The starting design is an antibody Fv, a heavy and a light variable domain, set against a largely helical, acidic face of a DUF3969 domain-containing protein from Pseudomonas. Every structure and binding outcome described here is a computational prediction, not a measurement.

Target sequence: MEKTVALAIEALEPEEATRLVCALALGLLRAVQDEAIDLEEAERLLFSPRTAHTLQHKGLGPELPQLILECCELEDVLSLIPERFAHNVEAMAERFSSLLKGDAGYEERTRKKAGRVDLYVIR

Starting design: VH: QVQLQQWGAGLLKPSETLSLTCAVYGGSLSRYYWSWIRQPPGKGLEWIGEIDSSGSTNYNPSLKSRVTMSVDTSKNQFSLKVSSVTAADTAVYFCARAVKRSRGPSVWGKGTTVTVSS VL: QSVLTQPPSASGTPGQRVSISCSGSSSINYGFGVWWYQQLPGTAPKLLIFLSKYRPSGVPDRFSGSKSGTSASLAISGLRSEDEADYYCAARDSSNGALVFGTGTKVTVL

Residues are numbered sequentially along each chain, and those called heavy or light belong to the binder. Heavy Arg31, Lys100 and Arg103 form salt bridges with an acidic cluster on the target: Glu40, Glu43, Glu75 and Asp76. Heavy Val99 and Ser106 and light Phe50 and Tyr54 cover a hydrophobic patch made of target Val77, Leu80 and Ile81.

Heavy Tyr32, in CDR-H1, only grazes target Ser79. Would swapping tyrosine 32 to leucine make the binder hold on more firmly? No, it is predicted to hold about as firmly as before. Leucine finds no steady contact, and although two salt bridges to target Glu75 drop out elsewhere, the ring seems to matter little. The starting design remains the template, the best design so far, on which each new variant is built.

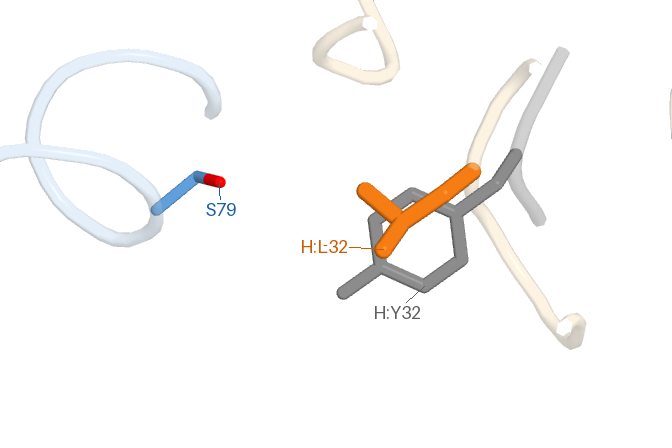
Heavy tyrosine 32 to leucine beside target Ser79, with the old side chain gray, the new one orange and the target blue. The close-ups each come from a single predicted structure, whose polar contacts are dashed; the text follows the consensus of the predictions, so the two can differ.

Heavy Arg103, in CDR-H3, rests against target Asp76 and forms a salt bridge with it. Would a variant changing arginine 103 to histidine beat the template? Probably not; it is predicted to fall short. Histidine offers Asp76 a hydrogen bond, but this shorter, mostly neutral side chain is likely a poorer partner for a carboxylate.

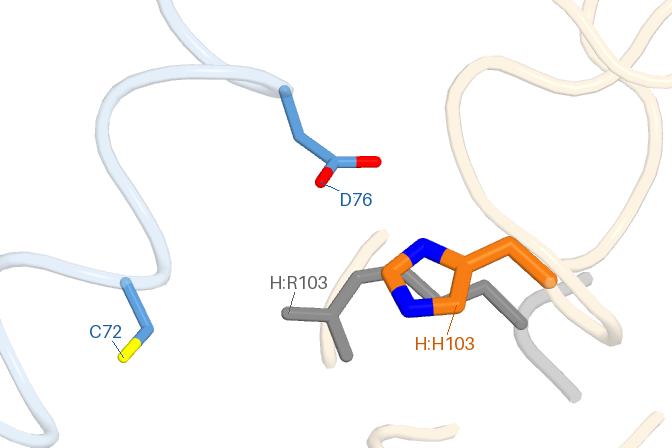
Heavy arginine 103 to histidine, with target Cys72 and Asp76.

Heavy Ser106 lies against target Leu80. After swapping serine 106 to leucine, does predicted binding go down? Yes, sharply. The variant cannot be placed reliably on the target, so its contacts are unknown. There may be room here for only a small side chain.

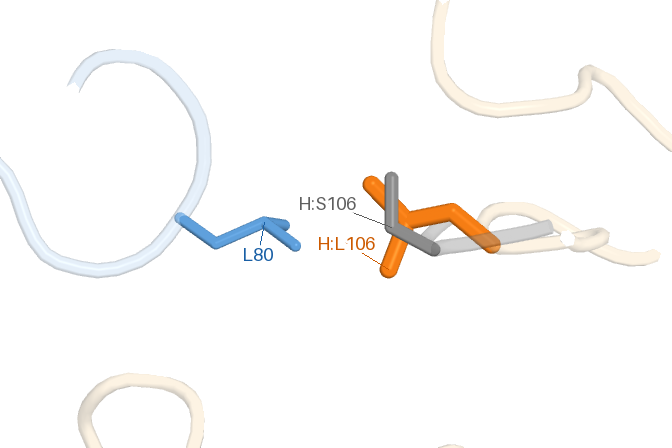
Heavy serine 106 to leucine, with target Leu80.

Light Phe50, a framework residue, spans target Asp76, Val77, Leu80 and Ile81. Is phenylalanine 50 to isoleucine an upgrade or a downgrade? A large predicted downgrade. Isoleucine reaches only Leu80 and Ile81, and light Ser57 loses its hydrogen bonds to the Leu80 backbone. A flat ring apparently covers this helix better than a smaller, branched group.

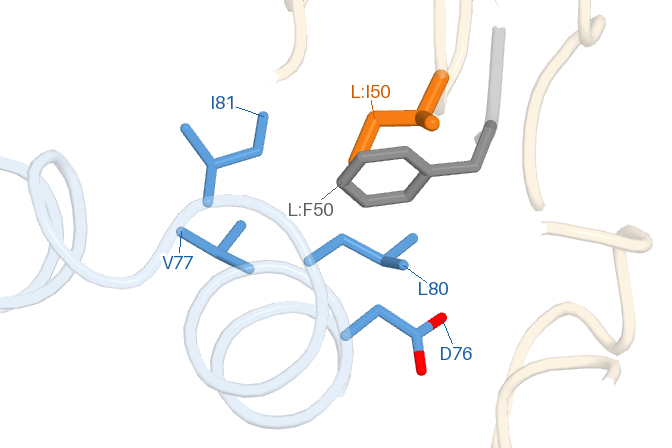
Light phenylalanine 50 to isoleucine, with target Asp76, Val77, Leu80 and Ile81.

What is the expected affinity change for heavy arginine 103 to isoleucine, at the position paired with target Asp76? A large decrease. No dependable bound structure emerges. Isoleucine can supply neither arginine's salt bridge nor histidine's hydrogen bond, which suggests that this site needs a polar partner, preferably a positive one.

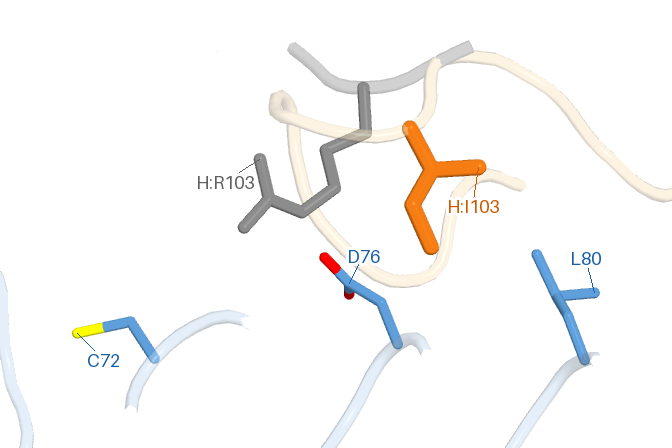
Heavy arginine 103 to isoleucine, with target Cys72, Asp76 and Leu80.

Light Gly31, in CDR-L1, has no steady contact with the target. Say we swap glycine 31 to aspartate: gain, loss or no real change in binding? A predicted gain, and this variant becomes the template. Aspartate hydrogen-bonds to target His53 and touches Leu69. Light Phe32 now meets target Pro49 and Cys72, and heavy Arg101 meets target Glu43, while light Ser57 lets go of the target's Leu80 backbone. The new side chain probably anchors CDR-L1 and helps the binder settle into a shifted position.

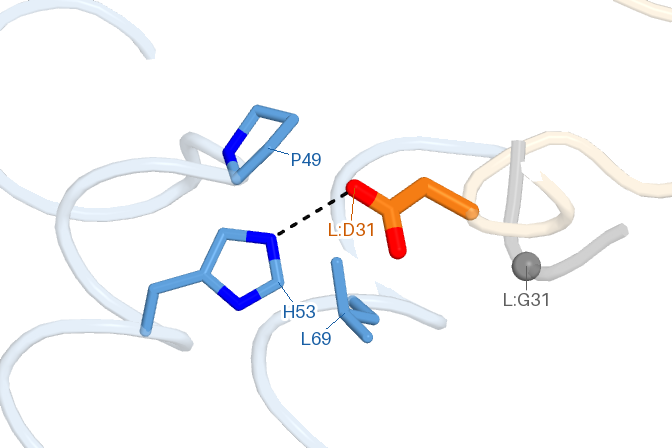
Light glycine 31 to aspartate, superimposed, with target Pro49, His53 and Leu69.

In this template, heavy Lys100 forms a salt bridge with target Glu40 and leans on Glu75. Would lysine 100 to histidine give a firmer hold? No, the modelled hold is far weaker. Histidine makes no lasting contact, and neighbouring heavy Arg101 loses its links to target Glu43 and Asp76. Heavy Arg31 takes over Glu40, but that apparently cannot make up for the disturbed loop.

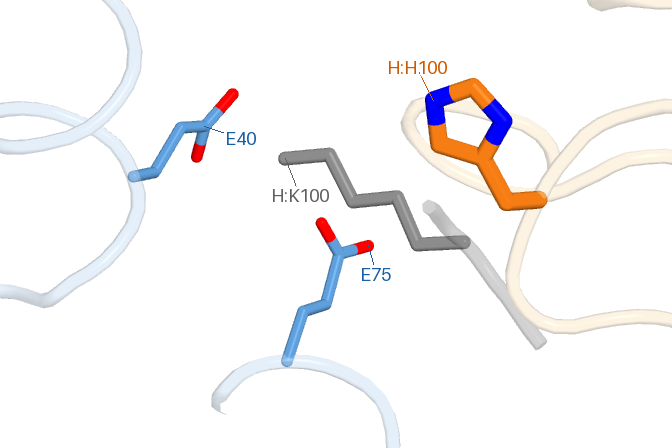
Heavy lysine 100 to histidine, with target Glu40 and Glu75.

Suppose that same side chain, which reaches target Glu40 and Glu75, is removed by swapping heavy lysine 100 to glycine. Would this beat the template? Probably not; predicted binding is weaker. Glycine merely brushes target Glu75, Asp76 and Ser79. The missing salt bridge is a likely cause, along with a lost backbone hydrogen bond from heavy Ser102 to Asp76.

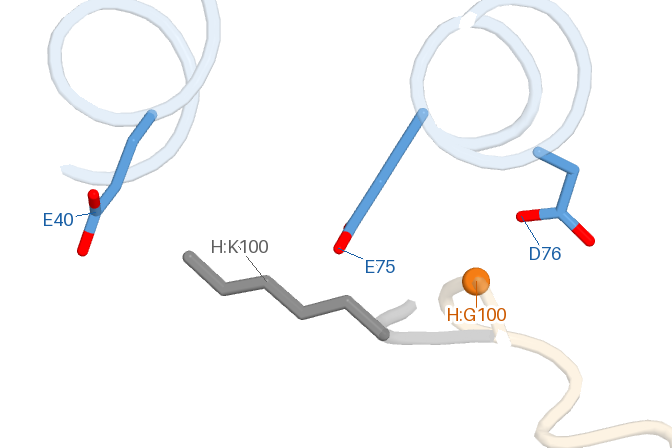
Heavy lysine 100 to glycine, with target Glu40, Glu75 and Asp76.

Light Phe50 still covers target Asp76, Val77, Leu80 and Ile81. Does computed binding drop after swapping phenylalanine 50 to tryptophan? Yes, steeply, and no trustworthy arrangement of the complex is found. With isoleucine also faring poorly, the site seems to suit phenylalanine's particular size and shape.

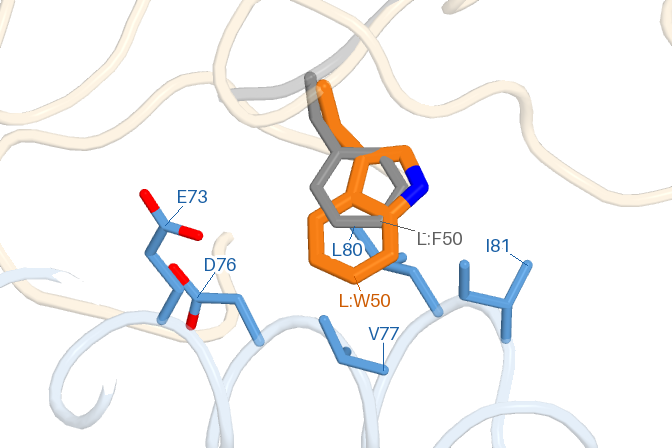
Light phenylalanine 50 to tryptophan, superimposed, with target Glu73, Asp76, Val77, Leu80 and Ile81.

Is heavy lysine 100 to leucine, replacing the partner of target Glu40 and Glu75, an upgrade or a downgrade? A large downgrade in predicted binding. Leucine touches target Cys72 instead, and heavy Arg101 again loses target Glu43 and Asp76. All three replacements give up lysine's charge; histidine and leucine may cost more than glycine because their bulk also displaces the loop.

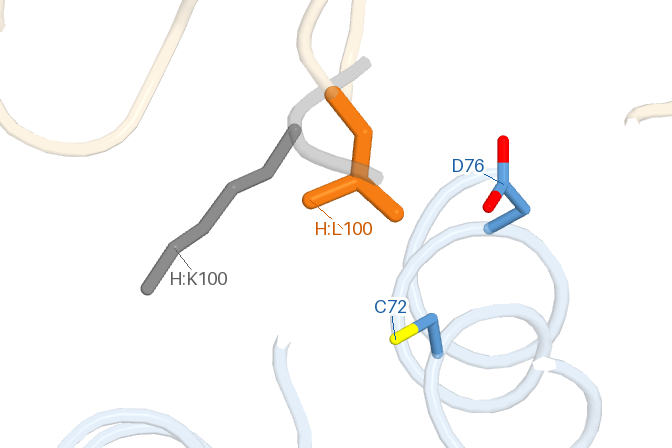
Heavy lysine 100 to leucine, superimposed, with target Cys72 and Asp76.

Heavy Val99 sits against target Asp76 and Leu80. What affinity change is expected from valine 99 to proline? A large decrease. Proline keeps Asp76 but loses Leu80. The heavy Lys100 salt bridge also goes, as do the backbone hydrogen bonds from heavy Arg101 and Ser102 to Asp76. Proline's rigid backbone plausibly bends CDR-H3 out of shape.

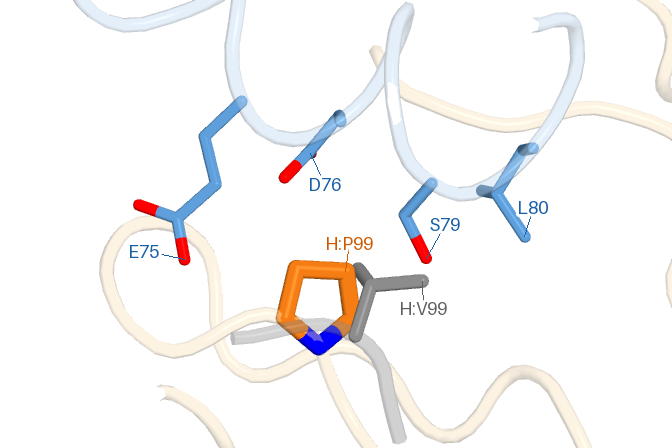
Heavy valine 99 to proline, with target Glu75, Asp76, Ser79 and Leu80.

Heavy Arg101 lies along target Glu43 and Glu75, forms a salt bridge with Glu43, and hydrogen-bonds to the target's Phe47 backbone. Its own backbone bonds to target Asp76. Say we swap arginine 101 to lysine: gain, loss or no real change? No real change is predicted, so the template keeps arginine. Lysine preserves everything but the Phe47 bond, suggesting that length and positive charge are what count.

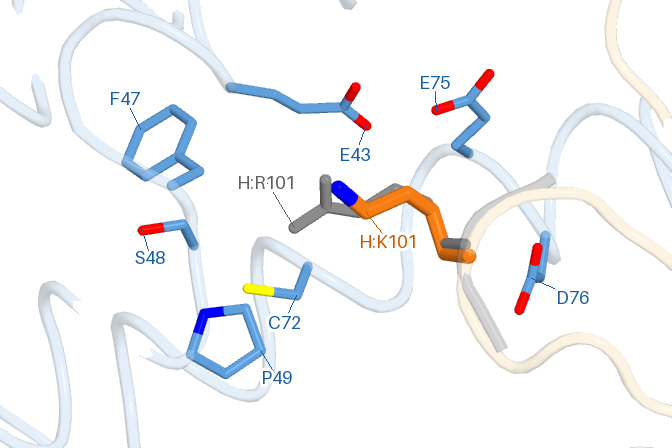
Heavy arginine 101 to lysine, with target residues including Glu43, Phe47, Glu75 and Asp76.

Heavy Arg31 pairs with target Glu40 and Glu75 in the starting design but has no steady contact in the template. Would arginine 31 to glycine make the binder hold more firmly? Yes, the predicted hold is firmer, and this variant becomes the template. Glycine makes no steady contact either. Light Asp31 gains target Pro49 and light Leu51 gains target Asp76, while heavy Lys100 leaves Glu75 and heavy Arg101 loses its backbone bond to Asp76. These mixed shifts do not clearly explain the improvement.

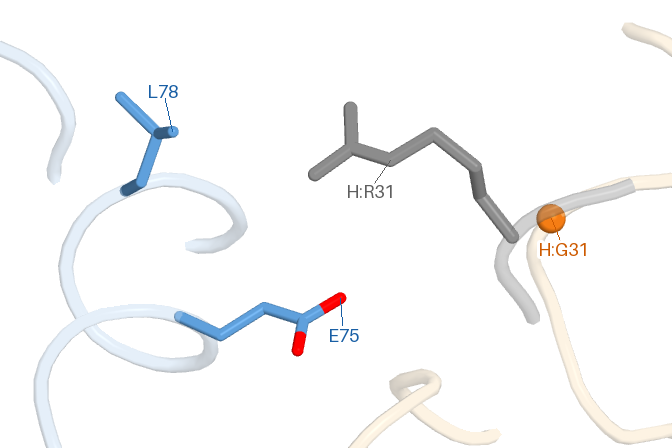
Heavy arginine 31 to glycine, with target Glu75 and Leu78.

Heavy Ser102 hydrogen-bonds to target Asp76 through both backbone and side chain. Would a variant changing serine 102 to asparagine beat the new template? Probably not; it is computed to fall short. Asparagine holds no steady contact, and heavy Arg101 parts from target Glu43 and Phe47. Serine's small hydroxyl probably fits Asp76 in a way the longer amide cannot.

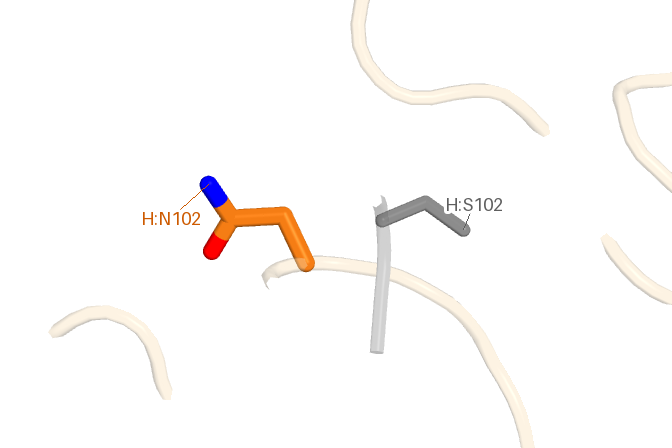
Heavy serine 102 to asparagine, superimposed.

Heavy Gly104 makes no lasting contact with the target. After swapping glycine 104 to aspartate, does predicted binding go down? Yes, a long way. Aspartate finds no partner, and heavy Arg101 moves from target Glu43 and Phe47 to Cys72. The loop may need glycine's flexibility, or the acidic target may repel the added charge.

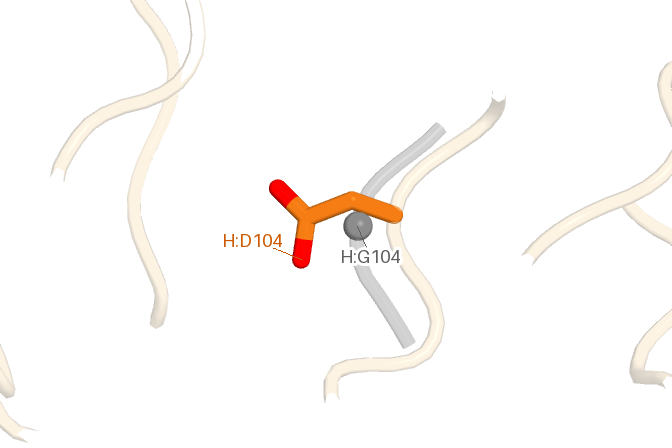
Heavy glycine 104 to aspartate in close-up.

Light Phe32 rests on target Pro49 and Cys72. Is phenylalanine 32 to aspartate an upgrade or a downgrade? A severe predicted downgrade. Both contacts vanish, and heavy Arg101 loses target Glu43 and Phe47. A short, charged group is presumably a poor match for this nonpolar spot.

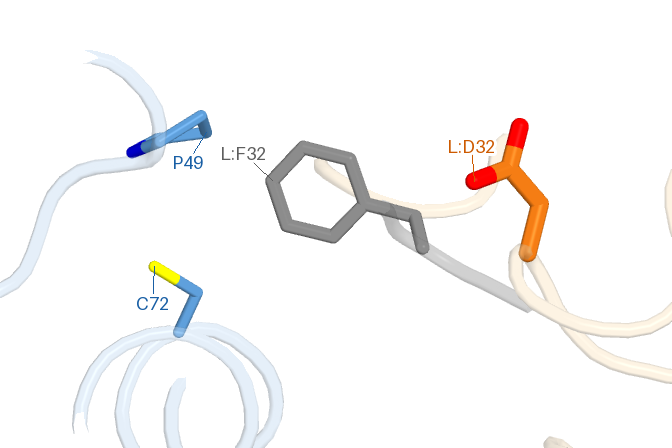
Light phenylalanine 32 to aspartate, with target Pro49 and Cys72.

Light Arg55, in CDR-L2, just skims target Ile81. What is the expected affinity change for arginine 55 to isoleucine? A large decrease. Isoleucine skims Ile81 too, and heavy Lys100 even gains a salt bridge to target Glu75, so the contacts leave this result unexplained.

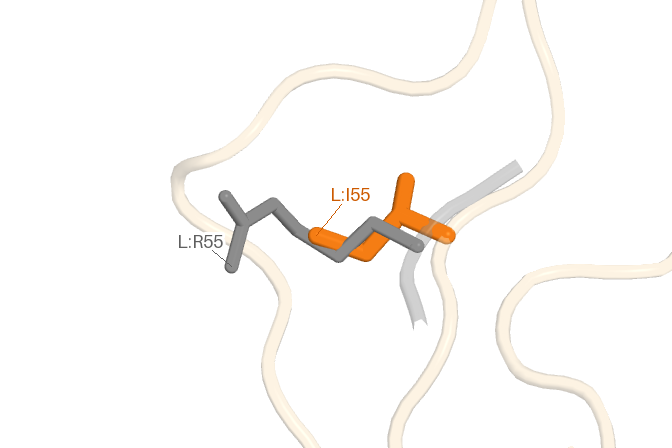
Light arginine 55 to isoleucine in close-up.

The best design overall carries two swaps, light glycine 31 to aspartate and heavy arginine 31 to glycine. It is predicted to bind far better than the starting design, with a confidently modelled interface.

Final design: VH: QVQLQQWGAGLLKPSETLSLTCAVYGGSLSGYYWSWIRQPPGKGLEWIGEIDSSGSTNYNPSLKSRVTMSVDTSKNQFSLKVSSVTAADTAVYFCARAVKRSRGPSVWGKGTTVTVSS VL: QSVLTQPPSASGTPGQRVSISCSGSSSINYDFGVWWYQQLPGTAPKLLIFLSKYRPSGVPDRFSGSKSGTSASLAISGLRSEDEADYYCAARDSSNGALVFGTGTKVTVL

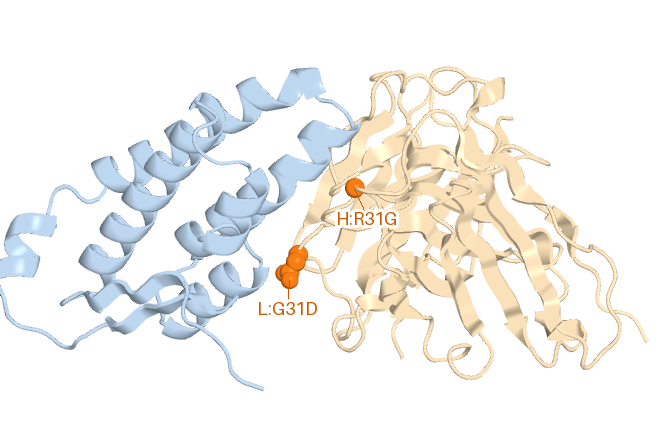
The whole final complex, with the target pale blue, the binder pale orange and the side chains that differ from the start as orange spheres.

Against this target's acidic cluster, the predictions favor long, positive side chains in CDR-H3: lysine at heavy 100 for Glu40, and arginine or lysine at heavy 101 for Glu43. Target Asp76 is best served by serine at heavy 102 and, at least in the starting arrangement, arginine at heavy 103. The hydrophobic patch around target Leu80 favors closely fitted nonpolar groups, notably heavy Val99 and light Phe50, with light Trp35 and Tyr54 also in contact but untested. In CDR-L1, the predictions favor aspartate at light 31 for target His53 and phenylalanine at light 32 for target Pro49 and Cys72.

Positive charge is not favored everywhere, since glycine does better than a disengaged arginine at heavy 31. The swaps to avoid are those that add bulk at heavy 102 or 106, resize light 50, strip the charge from heavy 100 or 103, put proline at heavy 99, or put aspartate at light 32. The predictions also favor keeping heavy Gly104 and light Arg55, even though they have little or no contact with the target.